User: What surface does this nanobody cover on its target, an Hpt domain-containing protein from Vibrio?

Target: MHSELVSEEVLQQMLKDMGPEILPMLIDNYLEESNTRLAAIYQAMDEGDYKTLEFESHTLGSTALALGNIPLGQLARKIEGLCLQNQAQATIELKQELLDIAQPSLTAIQQRLTQGFTSL

Starting nanobody: QVQLQESGGGLVQAGDSLRLSCAASGRTFGIRIMGWFRQAPGKEREFVAGIRISGGSTHYADFVKGRFTISRDNVKNTVYLQMNSLKPEDTAVYYCAALLLLFLPGTDDLEFYWGQGTQVTVSS

Here is the predicted structure of the unmutated complex.
């Protein structure tokens, strides 16, 4: 279950690109910002703030995909896509799916971080 | 775009100290991590130290062994590398690096930006 929420292949490519010292710092930053970003996304959905929703969903999608939280990143991309297509009011139908996968996704990458990374 | 400007390099004696500075300019609001790498002639660029902009946590390469300290001034968008107890093997070009999130719709980019480097030479 948790391994499907985090792609080890993506993390290994990122480790190769950034090294074992930078990748943990990037993951820590991602975890901290994503919690704040998710709260902003939920509020934007509830309030119809589609400019904020588009921006926050874009950033969540980009960072989640880059770090291997693939299901979370794909859902964020779908939310961003609806905003870009002037269908942002439909994003409320995705809110429960986002609530269901967000914290498990962040927990999974946090657990992977605690296992550590070794240089190739 | 972001530009990184290093300063503070020079020629010093073993045991001396130097303080490197790196000022970031341009669209700096996306910067999340800044750090220092170094490259000696004929060697690959290697990590020296890094700092998270949010929270200020730091990481150091093992060879640093407490001799170097990275710090930052968020008001000036500047990071510093305080290098103490310098050794001849510390001779290298020191590069500032910044890792950014691009906040533009339609872009996916986590990008590194690099400075031009500043030479540190430690003579015995």
């Amino acid at each position: 279950m948790h391994s499907e929420l985090v792609s080890e292949e993506v993390l290994q490519q990122m480790l190769k690109d950034m090294g074992p010292e930078i990748l943990p710092m990037l993951i820590d930053n991602y975890l901290e910002e994503s919690n704040t970003r998710l709260a902003a996304i939920y509020q934007a959905m509830d309030e119809g703030d589609y400019k904020t929703l588009e921006f926050e969903s874009h950033t969540l999608g980009s960072t989640a995909l880059a770090l291997g939280n693939i299901p979370l990143g794909q859902l964020a991309r779908k939310i961003e896509g609806l905003c870009l297509q002037n269908q942002a009011q439909a994003t409320i139908e995705l809110k429960q799916e986002l609530l269901d996968i967000a914290q498990p996704s962040l927990t999974a990458i946090q657990q992977r971080l605690t296992q550590g990374f070794t240089s190739l | 775009q972001v530009q990184l400007q290093e300063s503070g390099g020079g020629l010093v004696q073993a045991g001396d100290s130097l303080r490197l500075s790196c000022a970031a300019s341009g669209r700096t609001f996306g910067i999340r991590i800044m750090g220092w790498f170094r490259q000696a002639p004929g060697k690959e660029r290697e990590f020296v130290a890094g700092i998270r902009i949010s929270g200020g946590s730091t990481h150091y390469a093992d060879f640093v062994k407490g001799r170097f300290t990275i710090s930052r001034d968020n008001v000036k968008n500047t990071v510093y590398l305080q290098m103490n107890s310098l050794k001849p093997e510390d001779t290298a070009v020191y590069y500032c690096a910044a890792l950014l999130l691009l906040f533009l719709p339609g872009t996916d980019d986590l990008e590194f930006y690099w400075g031009q480097g500043t030479q540190v030479t430690v003579s015995s």

Model: It covers a mostly helical face: a hydrophobic patch around M18, I22, M25 and L26, an acidic stretch at D28, E32 and E33, and a helix bearing F55, T59 and T63. Numbering is sequential along each chain, with no antibody scheme. All structures and outcomes here are computed predictions, untested by experiment.

User: Take the starting nanobody as the template, meaning the best design so far. Its CDR2 residue S54 grazes target E32. Does S54→R compromise binding?

Model: No, it is predicted to match the template, which stays. Arginine also just grazes E32, forming no salt bridge.

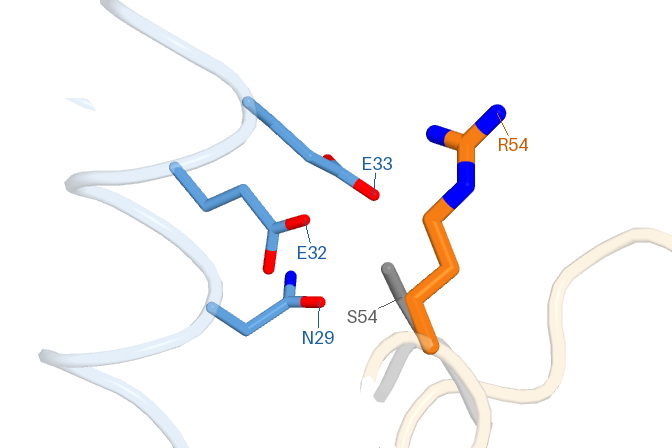
S54→R near target N29, E32 and E33, with the old side chain gray, the new one orange and target residues blue. Throughout, dashed lines are the polar contacts of just the one model drawn; the description keeps to bonds found in a majority of the models.

User: In CDR3, L110 rests against target L26. Does L110→D undermine what the template does well?

Model: Yes, predicted binding weakens. Aspartate makes no lasting contact and the pose shifts, probably because a charge suits this hydrophobic patch poorly.

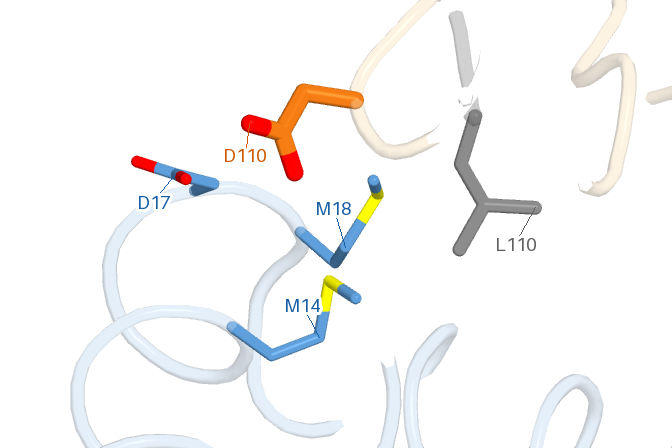
L110→D near target M14, D17 and M18, with the old binder laid onto the new pose.

User: R52 in CDR2 lies along target M25, D28 and N29 and forms a salt bridge with E32. Would R52→N be a step backward?

Model: Yes, modelled binding worsens. Asparagine retains only N29, apparently lacking the reach and charge to do the rest.

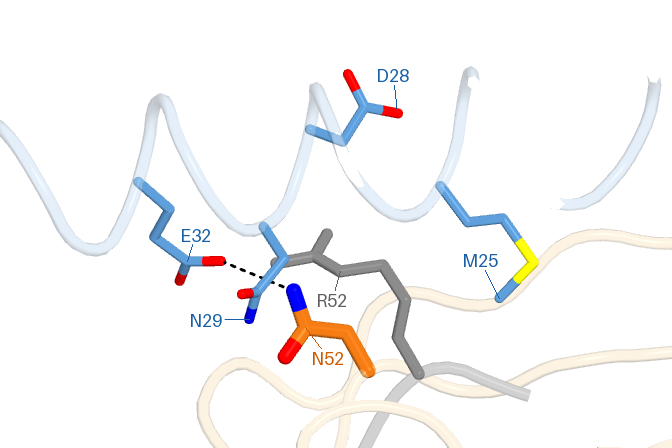
R52→N beside target M25, D28, N29 and E32.

User: I33 in CDR1 touches target M25 and L26. Is I33→V expected to keep, gain or lose binding?

Model: It is expected to lose binding. Valine keeps M25 but misses L26, and binder F112 loses target M18. One carbon fewer seems enough to loosen the fit.

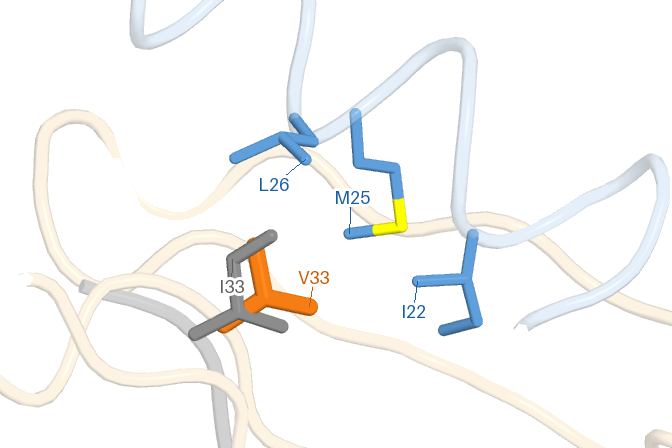
I33→V beside target I22, M25 and L26.

User: L101 in CDR3 sits against target T63. Does binding get worse or better with L101→V?

Model: Neither, by prediction, so the template stays. Valine leaves T63 and only brushes target L26 and N29, suggesting that the T63 contact contributes little.

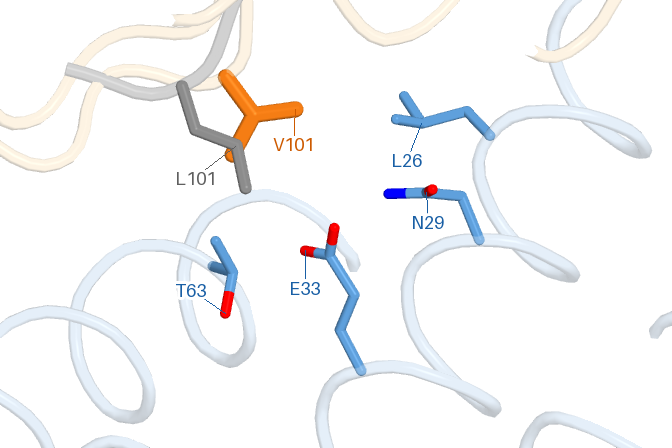
L101→V with target L26, N29, E33 and T63.

User: R32 in CDR1 lies against target N29 and E33, forming a salt bridge with E33, close to the target's positive R37. Does R32→H compromise binding?

Model: Yes, it is predicted to. Histidine, shorter and mostly neutral, only skims N29 and E33. Binder L101 gains target L26, and binder F103 trades target T59 for S62 and T63, but this apparently cannot replace the salt bridge.

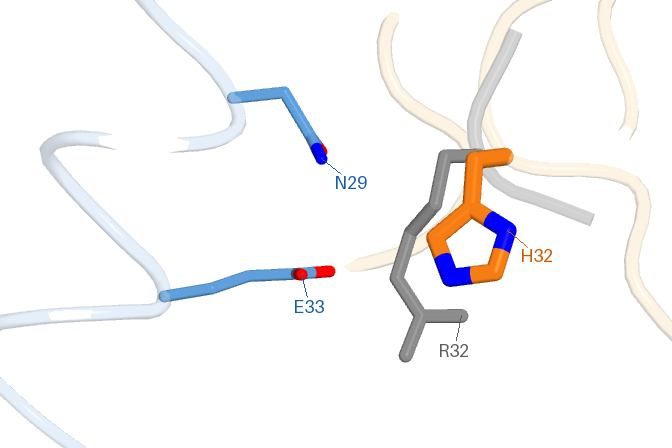
R32→H beside target N29 and E33.

User: Does L110→S, replacing the leucine against target L26, undermine the template?

Model: Yes, computed binding falls. Serine has no steady contact, and binder F112 loses target M18. Binder R52 gains a hydrogen bond to the target's D28 backbone and binder L101 reaches L26, yet the lost hydrophobic bulk probably matters more.

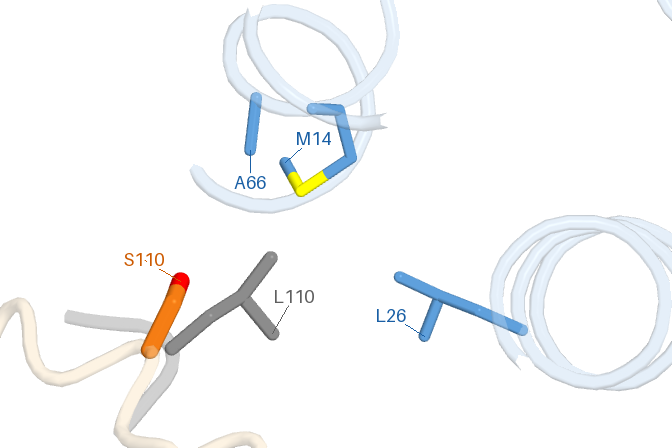
L110→S with target M14, L26 and A66.

User: F103 in CDR3 leans on target F55 and T59. Would F103→L be a step backward?

Model: No, the prediction is more like standing still, and the template stays. Leucine only brushes T59, so the ring's contact with F55 appears dispensable here.

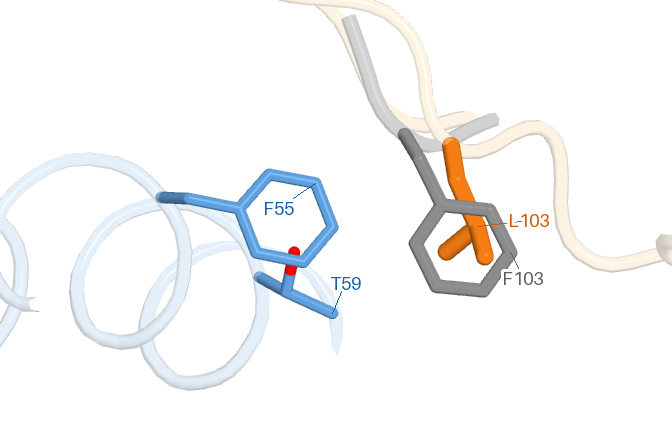
F103→L beside target F55 and T59.

User: Is L110→T, again at the contact with target L26, expected to keep, gain or lose binding?

Model: A loss is expected. Threonine merely grazes target M18, though binder L101 picks up L26. Like aspartate and serine, it is probably too short and polar to stand in for leucine.

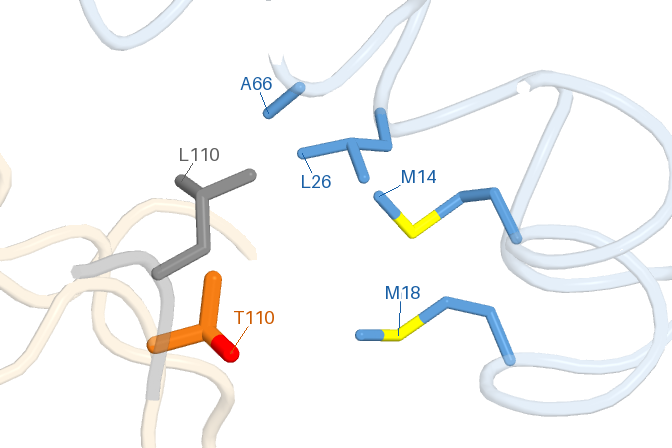
L110→T with target M14, M18, L26 and A66.

User: R32→D reverses the charge that pairs with target E33. Does binding get worse or better?

Model: Far worse, in the prediction. Aspartate barely reaches target N29 and is probably repelled by the acidic stretch. Binder R52 gains a hydrogen bond to N29, while binder F112 loses target M18.

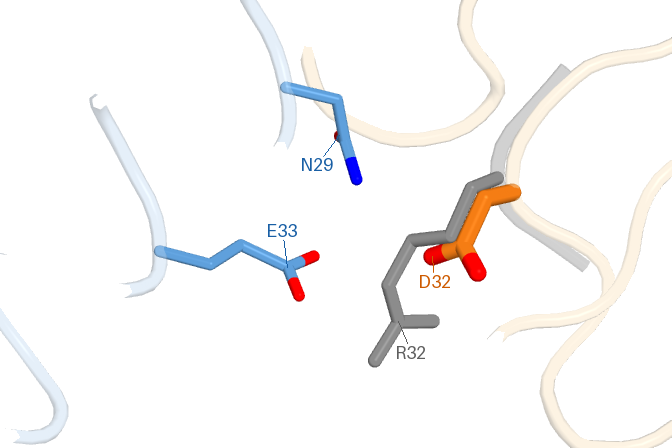
R32→D beside target N29 and E33.

User: G50 in CDR2 lightly touches target M25. Does G50→N compromise binding?

Model: Yes, predicted binding drops sharply. No reliable pose emerges, so the contacts cannot explain it. There may simply be no room for asparagine's side chain.

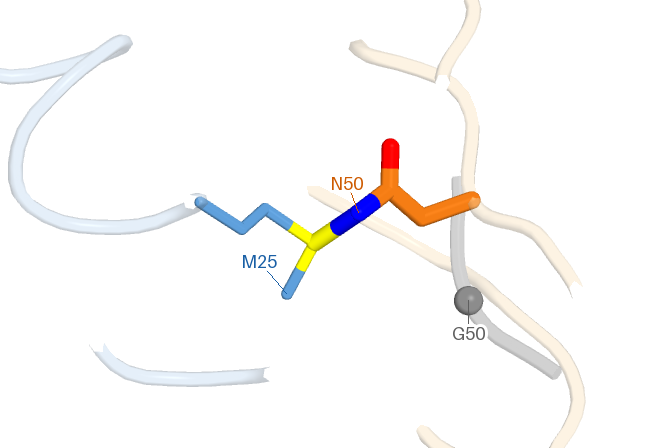
G50→N near target M25.

User: Its neighbor I51 also grazes target M25. Does I51→V undermine the template?

Model: No, it is predicted to keep pace, and the template stays. Valine makes the same faint contact, so the missing carbon probably does little for the interface.

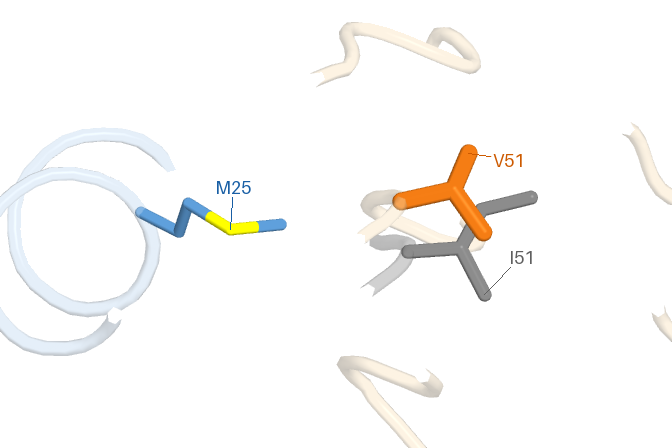
I51→V near target M25.

User: Would S54→G, removing the side chain that grazes target E32, be a step backward?

Model: No, modelled binding stands about still, leaving the template unchanged. Glycine has no steady contact. With serine, arginine and glycine faring alike, this position looks peripheral.

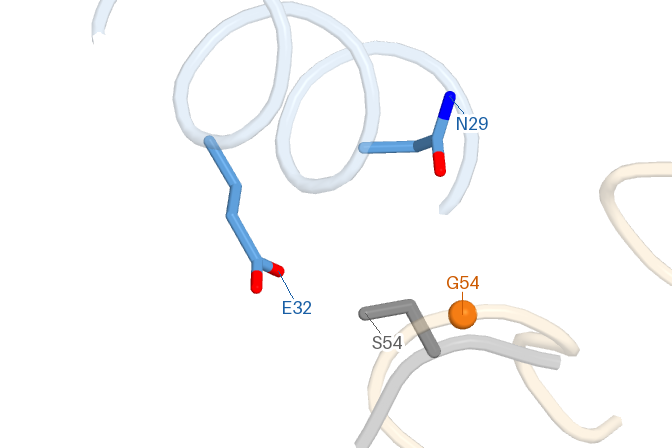
S54→G near target N29 and E32.

User: F112 in CDR3 nestles against target M18 and I22. Is F112→M expected to keep, gain or lose binding?

Model: It is expected to gain, and this design becomes the template. Methionine holds both M18 and I22, while binder F103 adds contacts with target S62 and T63 and a backbone hydrogen bond to T59. A flexible hydrophobic chain may let the loop settle better than a rigid ring does.

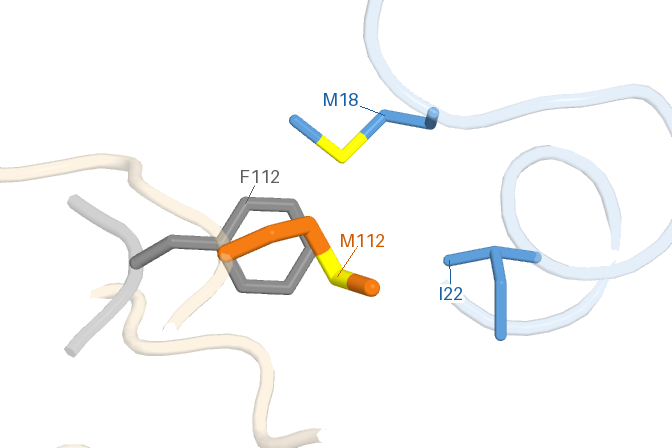
F112→M against target M18 and I22.

User: L99 in CDR3 touches target M18 and L26. With M112 in place, does L99→V make binding worse or better?

Model: Better, by prediction, so it joins the template. Valine keeps M18 and gives up L26, while binder L110 gains M18. The smaller side chain may allow its neighbors to close around that methionine.

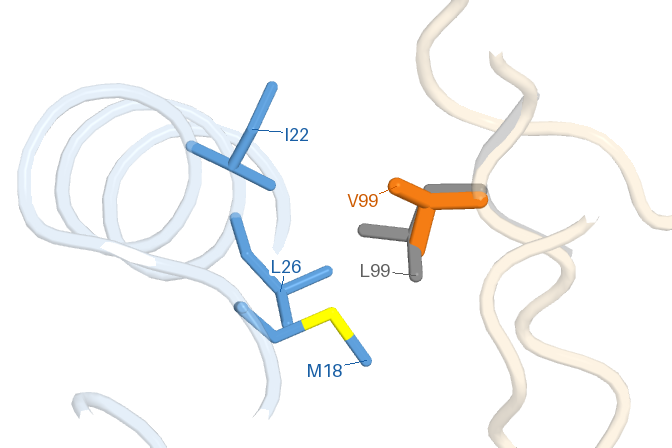
L99→V with target M18, I22 and L26.

User: In this template, R32 still lies against target N29 and E33, with its salt bridge to E33. Does R32→K compromise binding?

Model: Yes, predicted binding weakens. Lysine keeps the salt bridge but loses the snug contact with both residues. Binder L101 gains target T63, but binder F103 and L104 lose their backbone hydrogen bonds to target T59 and H58, and L104 leaves target F55. Considering histidine and aspartate too, this position seems to need arginine's shape as well as its charge.

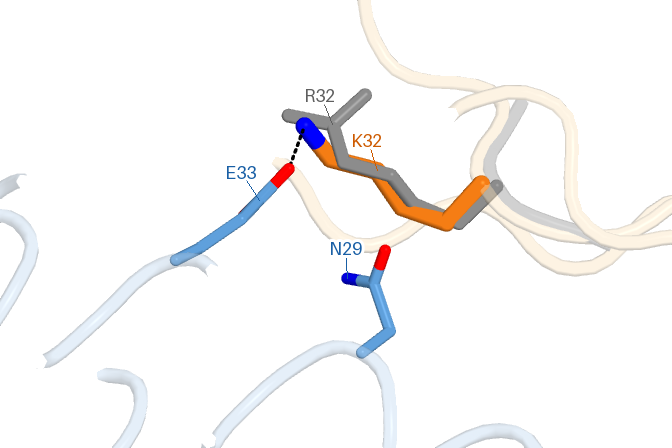
R32→K beside target N29 and E33.

User: Which design is best overall?

Model: The one carrying L99→V/F112→M, predicted to bind far better than the start, with a confidently modelled interface.

Final nanobody: QVQLQESGGGLVQAGDSLRLSCAASGRTFGIRIMGWFRQAPGKEREFVAGIRISGGSTHYADFVKGRFTISRDNVKNTVYLQMNSLKPEDTAVYYCAAVLLLFLPGTDDLEMYWGQGTQVTVSS

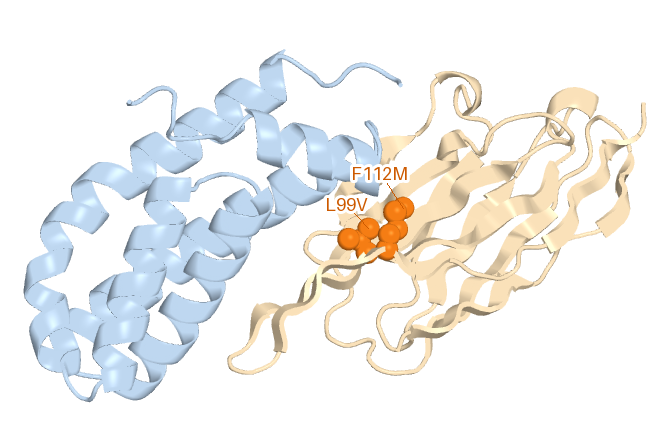
The final complex, with the target pale blue, the binder pale orange and the side chains that differ from the start as orange spheres.

User: What does this target want from a binder?

Model: The predictions favor arginines at binder positions 32 and 52, pairing with target E33 and E32 while lying against N29. On the hydrophobic patch, they favor binder I33 against target I22, M25 and L26, with binder V99, L110 and M112 gathered around target M18. Fit seems to count more than size, since valine helps at 99 but hurts at 33.

Binder residues 103 to 105 and D108 add contacts along the target helix from F55 to A66, including hydrogen bonds. Binder positions 51, 54, 101 and 103 tolerate the mutations tried on the starting template.

The predictions argue against short polar residues at binder position 110, asparagine at 52 and any of the tested replacements for R32. They most strongly disfavor a negative charge at 32 and asparagine in place of G50.